The starting design is a 70-residue helical minibinder against a hydrolase from Phascolarctobacterium.

Target sequence: MKYLMWDVDGTLILSGGAGKDAMIKVIKDYYFLDAFDFNKSLAGRTDSDIIKSVVTRLRGRCNSAEAAGLLIRYHMELPKQLPLHKGRVLKNVEKTLQYFCRPDSRYCNCLLTGNTSTGAHLKLQHFGLDQYFNHEHSVFGEISENREMLAKVAFHRLYMQNEQAKPNELIFIGDTPNDVRCANAIGAPCLIILEGSGYKPEDFAEVNPWKIIDCLPDDPKQLELLLDEAKSYAGGQNA

Starting design: MSSREYGNEMLYEEVKRFYEVNMEELKREGDEEKYNELQELFNEFRRAFEEGNRERMEEVFRRMFDLVRR

Binder helices 1 and 3 lie across the target helix that carries G69, I72, R73 and M76. Helix 1 also reaches the target's H75, T118 and H121, while helix 3 extends to its Y30 and K80. All structures and effects here are predictions of a model, and none has been confirmed by experiment.

Mutations are always in the binder. Each round modifies the best design so far, called the reference, and is compared with it.

## Round 1: E14R

E14, on helix 1, lies against the target's I72 and T118 and hydrogen bonds to H75 and T118. With arginine there, the design scores far below the reference, and the model cannot place it reliably. A longer, positive side chain probably cannot stand in for a carboxylate that accepts hydrogen bonds.

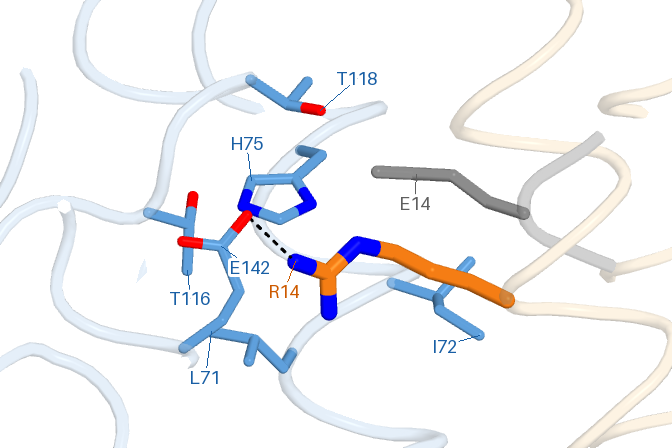
E14R near target residues I72, H75 and T118, with the old side chain in gray, the new one in orange and the target's residues in blue. Dashes in these pictures mark polar contacts in a single prediction; the discussion ignores those that don't recur across predictions.

## Round 2: L11I

L11, on helix 1, rests on the target's M76. Predicted affinity increases greatly with isoleucine, and this design becomes the reference.

I11 touches H75 as well as M76, so branching closer to the backbone may fit this surface better. Neighbors adjust too: binder Y6 leaves H75, M76 and T118 and picks up Q125, and binder F61 adds a contact with R73.

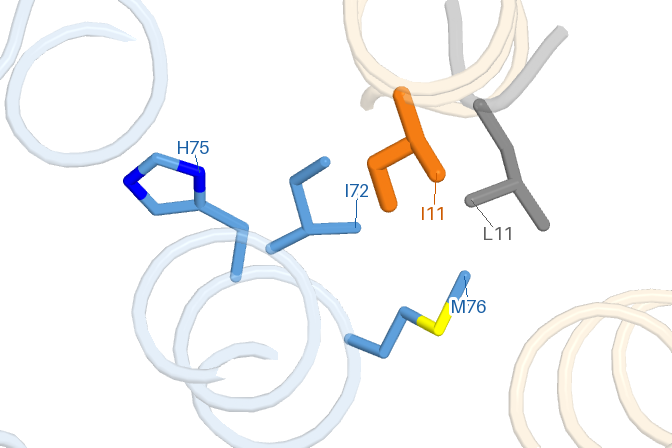
L11I with target residues I72, H75 and M76.

## Round 3: M57L

M57, on helix 3, only grazes the target's M76. The leucine variant scores about level with the reference and is not kept. L57 is just as peripheral, which likely explains why exchanging these hydrophobic residues matters little.

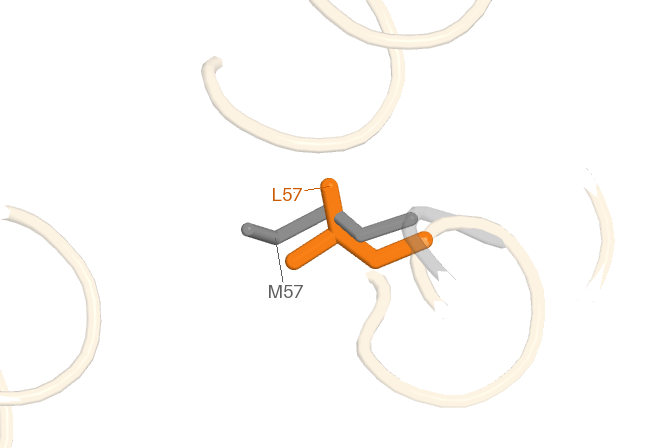
M57L, with no target residue close enough to be drawn.

## Round 4: F18A+F65Q+R69M

F18, on helix 1, covers the target's G69 and I72. On helix 3, F65 sits among target residues Y30, E66, G69, L70 and R73, while R69 leans on Y30 near the target's R59. Together the mutations decrease predicted affinity.

A18 hardly reaches I72. Q65 hydrogen bonds to R73 but loses E66 and L70, and M69 settles on A65 and E66. Removing two aromatic rings is a plausible cause, though this round alone cannot separate the mutations.

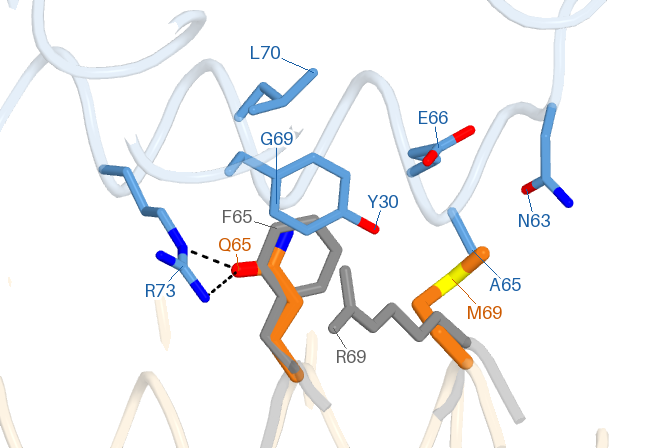
F65Q and R69M with target residues including Y30, A65, E66, G69 and R73.

## Round 5: R69M

Binder R69 touches the target's Y30, with its positive charge close to that of target R59. Methionine alone scores above the reference and is carried forward.

M69 again lies on A65 and E66. It probably helps by removing charge repulsion and offering a flexible, nonpolar contact. This suggests that the loss in round 4 comes from F18A, F65Q or both.

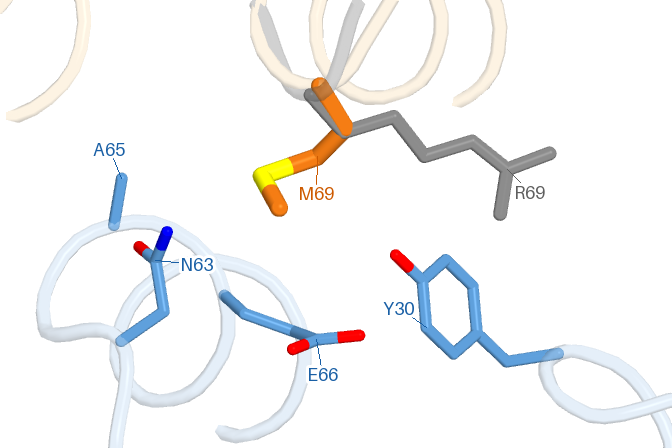
R69M with target residues Y30, N63, A65 and E66.

## Round 6: F61Y

F61, on helix 3, is central to the interface, contacting the target's G69, I72, R73 and M76. Predicted affinity decreases sharply with tyrosine.

Y61 keeps I72, R73 and M76 and hydrogen bonds to the backbone of G69, while binder M69 loses A65. The new bond may not repay the cost of fitting a hydroxyl into a close, largely nonpolar contact.

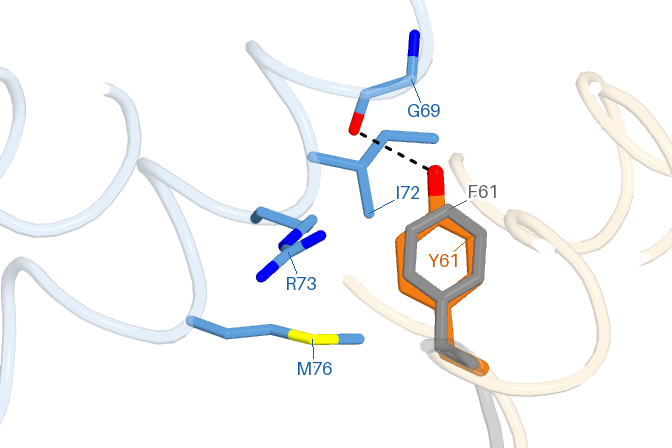
F61Y with target residues G69, I72, R73 and M76.

## Round 7: F18G

The ring of F18 lies over the target's G69 and I72. Glycine here scores far below the reference.

G18 makes no lasting contact, and binder E14 loses its packing against H75 and T118. Binder V15 moves onto I72, but that is apparently no substitute for the ring. Glycine may also destabilize helix 1.

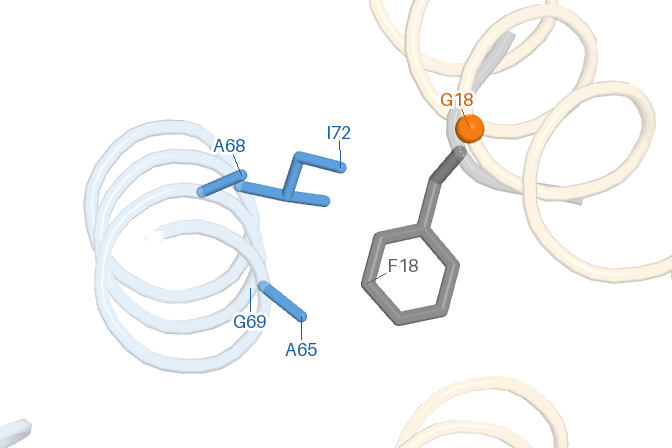
F18G with target residues A65, A68, G69 and I72.

## Round 8: F18R+M57K+F61M

F18 and F61 both contact the target's G69 and I72, F61 also meets R73 and M76, and M57 skims M76. The combination brings a large decrease in predicted affinity and has no dependable modelled position. Losing both rings while adding positive charges beside a hydrophobic patch is a likely cause, but no single mutation can be blamed.

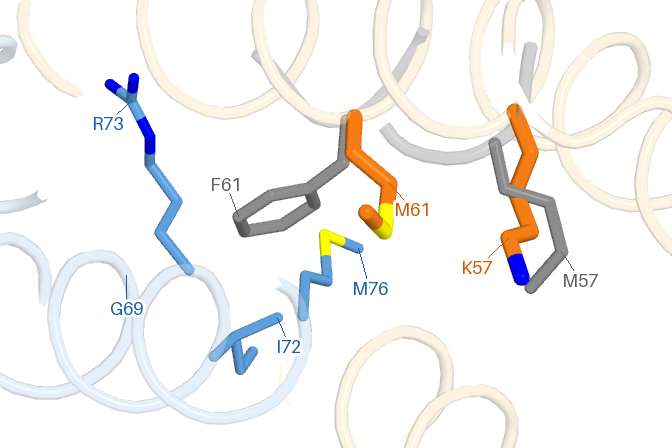
F61M and M57K, laid onto the earlier design's pose, with target residues G69, I72, R73 and M76.

## Round 9: F65Y

F65 fills the space between the target's Y30, E66, G69, L70 and R73. The tyrosine variant scores far below the reference.

Y65 keeps all these neighbors and adds a hydrogen bond to the backbone of E66, so the contacts alone do not explain the drop. As at position 61, burying a hydroxyl may cost more than its bond returns.

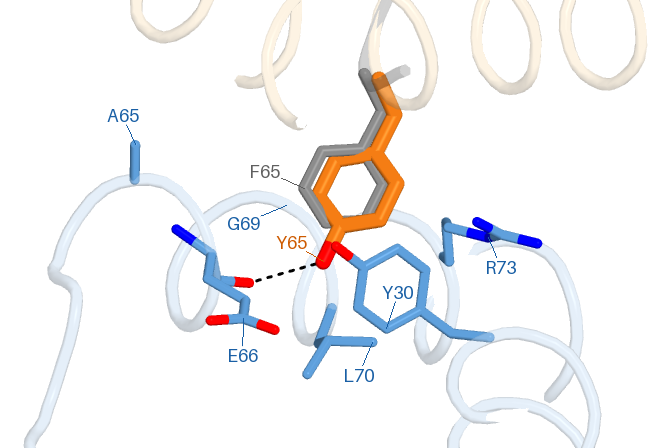
F65Y with target residues Y30, E66, G69, L70 and R73.

## Round 10: F65K

Lysine replaces the same ring, which contacts the target's Y30 and L70 and lies alongside R73. Predicted affinity decreases steeply, and the model finds no convincing placement. Lysine lacks the flat nonpolar face and would presumably bring positive charge close to R73.

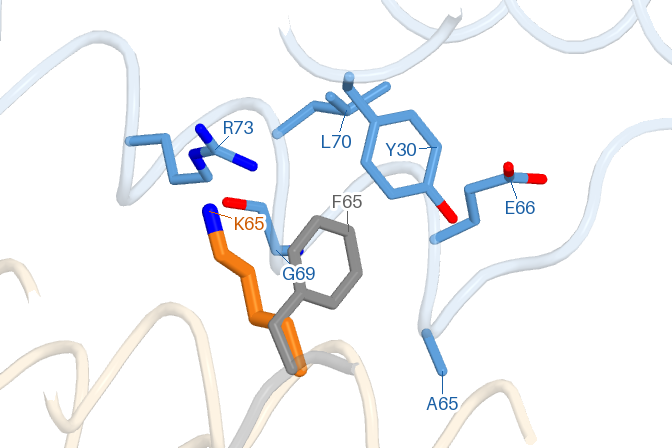
F65K, laid onto the earlier design's pose, with target residues Y30, E66, G69, L70 and R73.

## Round 11: V15A

V15, on helix 1, only brushes the target's I72 and M76. Alanine leaves predicted affinity essentially unchanged, and the reference stays. A15 still grazes I72, and the extra bulk of valine seems to contribute little.

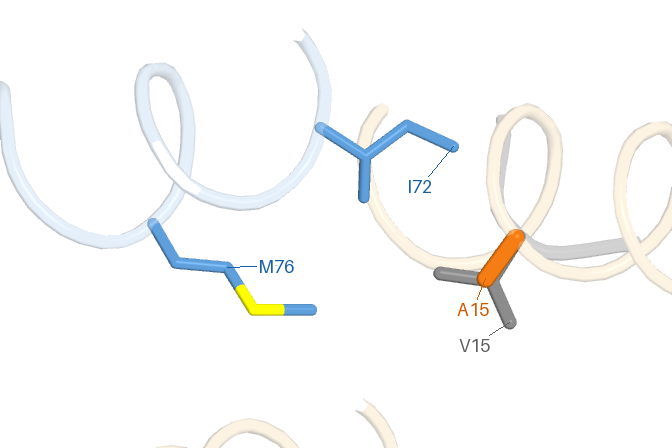
V15A with target residues I72 and M76.

## Round 12: E14T

In the reference, E14 contacts the target's I72, H75 and T118 and hydrogen bonds to the latter two. Threonine scores below the reference.

T14 retains only I72. Its short, neutral side chain makes neither hydrogen bond, which probably accounts for the loss.

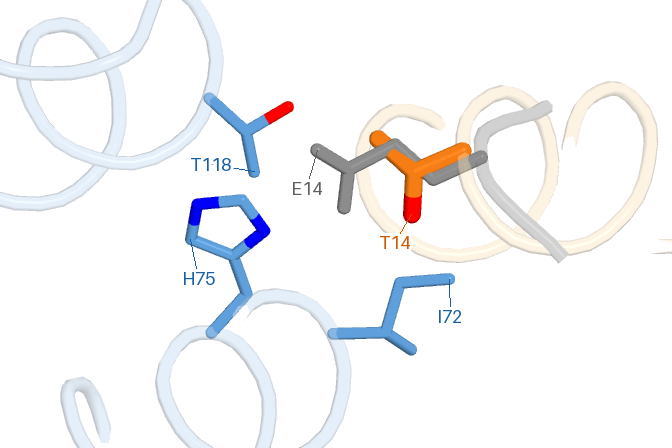
E14T with target residues I72, H75 and T118.

## Round 13: Y6L+G7I+N22W

Binder Y6 rests on the target's H121 and Q125, while G7 and N22 make only slight contact with L122 and A65, respectively. Predicted affinity decreases greatly for the combination.

I7 gains L122 and Q125, and W22 lies on A65, but L6 scarcely reaches Q125. Elsewhere, binder I11 loses H75, F45 loses M76 and M69 loses A65. Added bulk at the edges may shift the binder off its central contacts, though the individual effects are unknown.

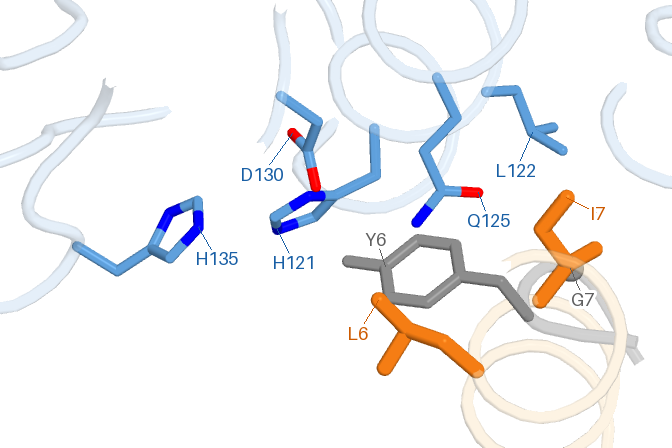
Y6L and G7I with target residues including H121, L122 and Q125.

## Round 14: Y6F

This mutation removes just the hydroxyl from Y6, which touches the target's H121 and Q125. The design scores about the same as the reference and is not adopted.

F6 has only a faint contact with Q125, and binder M10 picks up S117. The close packing of Y6 therefore seems dispensable.

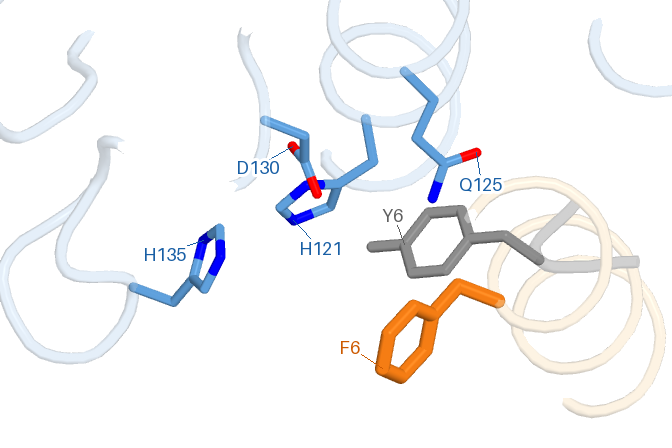
Y6F with target residues H121, Q125, D130 and H135.

## Round 15: M69Y

Binder M69 lies on the target's A65 and E66. With tyrosine, predicted affinity decreases.

Y69 keeps both contacts and adds a backbone hydrogen bond with Y30. Binder D66 forms a salt bridge with R73, but E14 loses its packing on H75, and E58 approaches the target's similarly charged E77. The rigid ring may displace the binder where methionine adapts, although these mixed changes give no clear explanation.

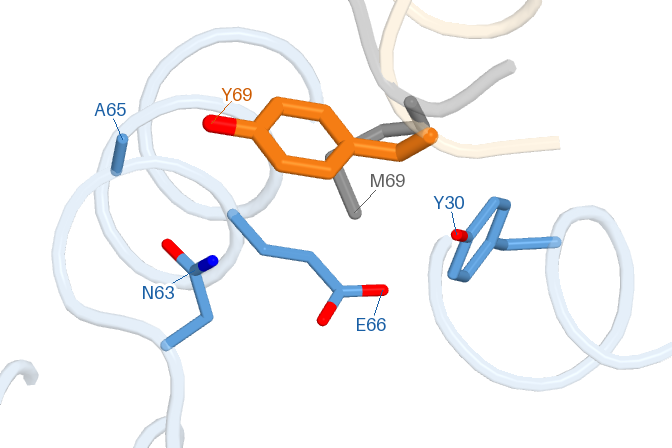
M69Y with target residues Y30, N63, A65 and E66.

## Round 16: M10L+E14D+R54S

M10 contacts the target's T118 and H121, E14 hydrogen bonds to H75 and T118, and R54, on helix 3, grazes M76 and P79. This design scores above the reference and replaces it.

L10 moves to L122, and S54 has no persistent contact. D14 keeps both hydrogen bonds and still lies against I72 and T118, so a shorter carboxylate can do what threonine does not. Binder R62 gains a salt bridge with D29 and packs against R73, though E58 comes near E77. The gain cannot be assigned to any one mutation.

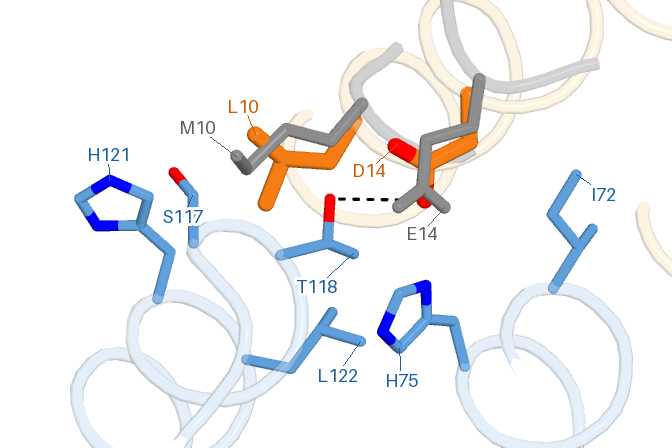
E14D and M10L with target residues including I72, H75, T118, H121 and L122.

## Round 17: G7N+I11T+F65L

G7 lies just within reach of the target's L122, I11 rests on H75 and M76, and F65 occupies its site between Y30 and R73. The result is a large decrease in predicted affinity.

N7 contacts L122, but T11 keeps only M76, and L65 only Y30 and G69. The salt bridge from binder R62 to D29 also disappears. Thinner hydrophobic packing on both helices is a reasonable explanation, with each mutation's share unresolved.

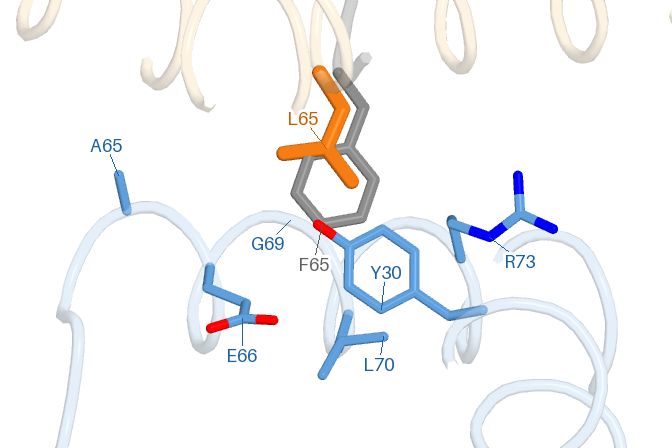
F65L with target residues Y30, E66, G69, L70 and R73.

## Round 18: F65Y

Tyrosine is tried again, now in the reference from round 16, where F65 still contacts the target's Y30, E66, G69, L70 and R73. It scores below the reference, though less severely than in round 9.

Y65 again hydrogen bonds to the backbone of E66, but this time it loses L70, and binder R62 loses D29. The hydroxyl appears to suit this site poorly in both backgrounds.

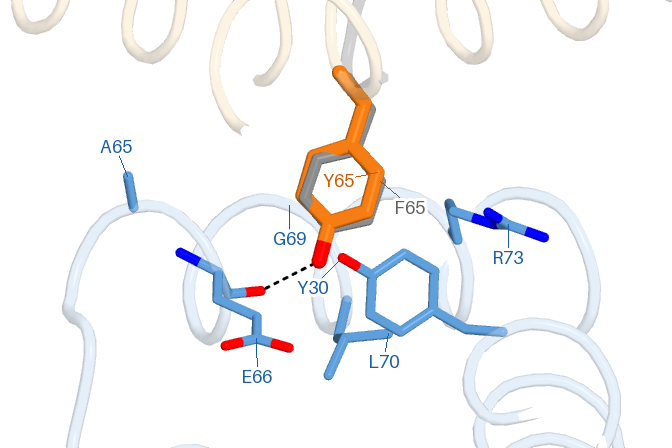
F65Y with target residues Y30, E66, G69, L70 and R73.

## The best design

The best design comes from round 16 and carries M10L+L11I+E14D+R54S+R69M. It scores far above the starting design, and its interface is predicted with confidence.

Final sequence: MSSREYGNELIYEDVKRFYEVNMEELKREGDEEKYNELQELFNEFRRAFEEGNSERMEEVFRRMFDLVMR

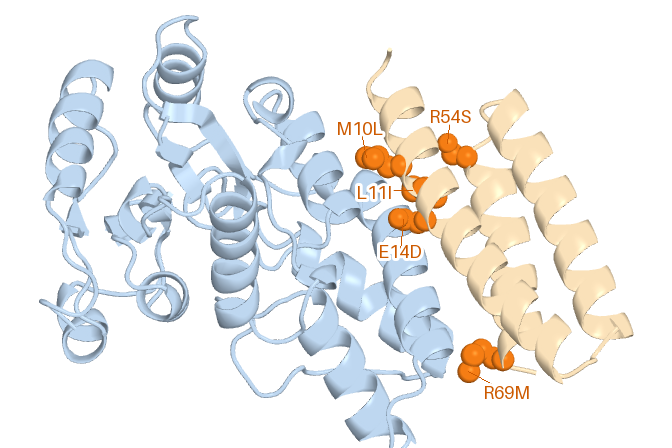
The whole final complex, with the target in pale blue, the binder in pale orange and the side chains that differ from the start as orange spheres.

## What this target wants

The predictions favor phenylalanine at binder positions 18, 61 and 65, covering the target helix from G69 to M76 and reaching across to Y30. Target G69 has no side chain, which probably lets the rings lie close. Every design that replaces one of them scores lower, even when tyrosine adds a hydrogen bond.

Beside this core, the model prefers isoleucine at position 11, against the target's H75 and M76, and a carboxylate at 14 to hydrogen bond with H75 and T118. Both glutamate and aspartate make those bonds. At position 69, methionine is favored over arginine and tyrosine. Positions 6, 15 and 57 tolerate the conservative changes tried, while leucine at 10 and serine at 54 are supported only as part of a combination.

The predictions argue against hydroxyls on the rings at 61 and 65, positive charge at 14, 65 or 69, and removing the ring at 18. Extra contacts at the rim do not appear to compensate for a disturbed core.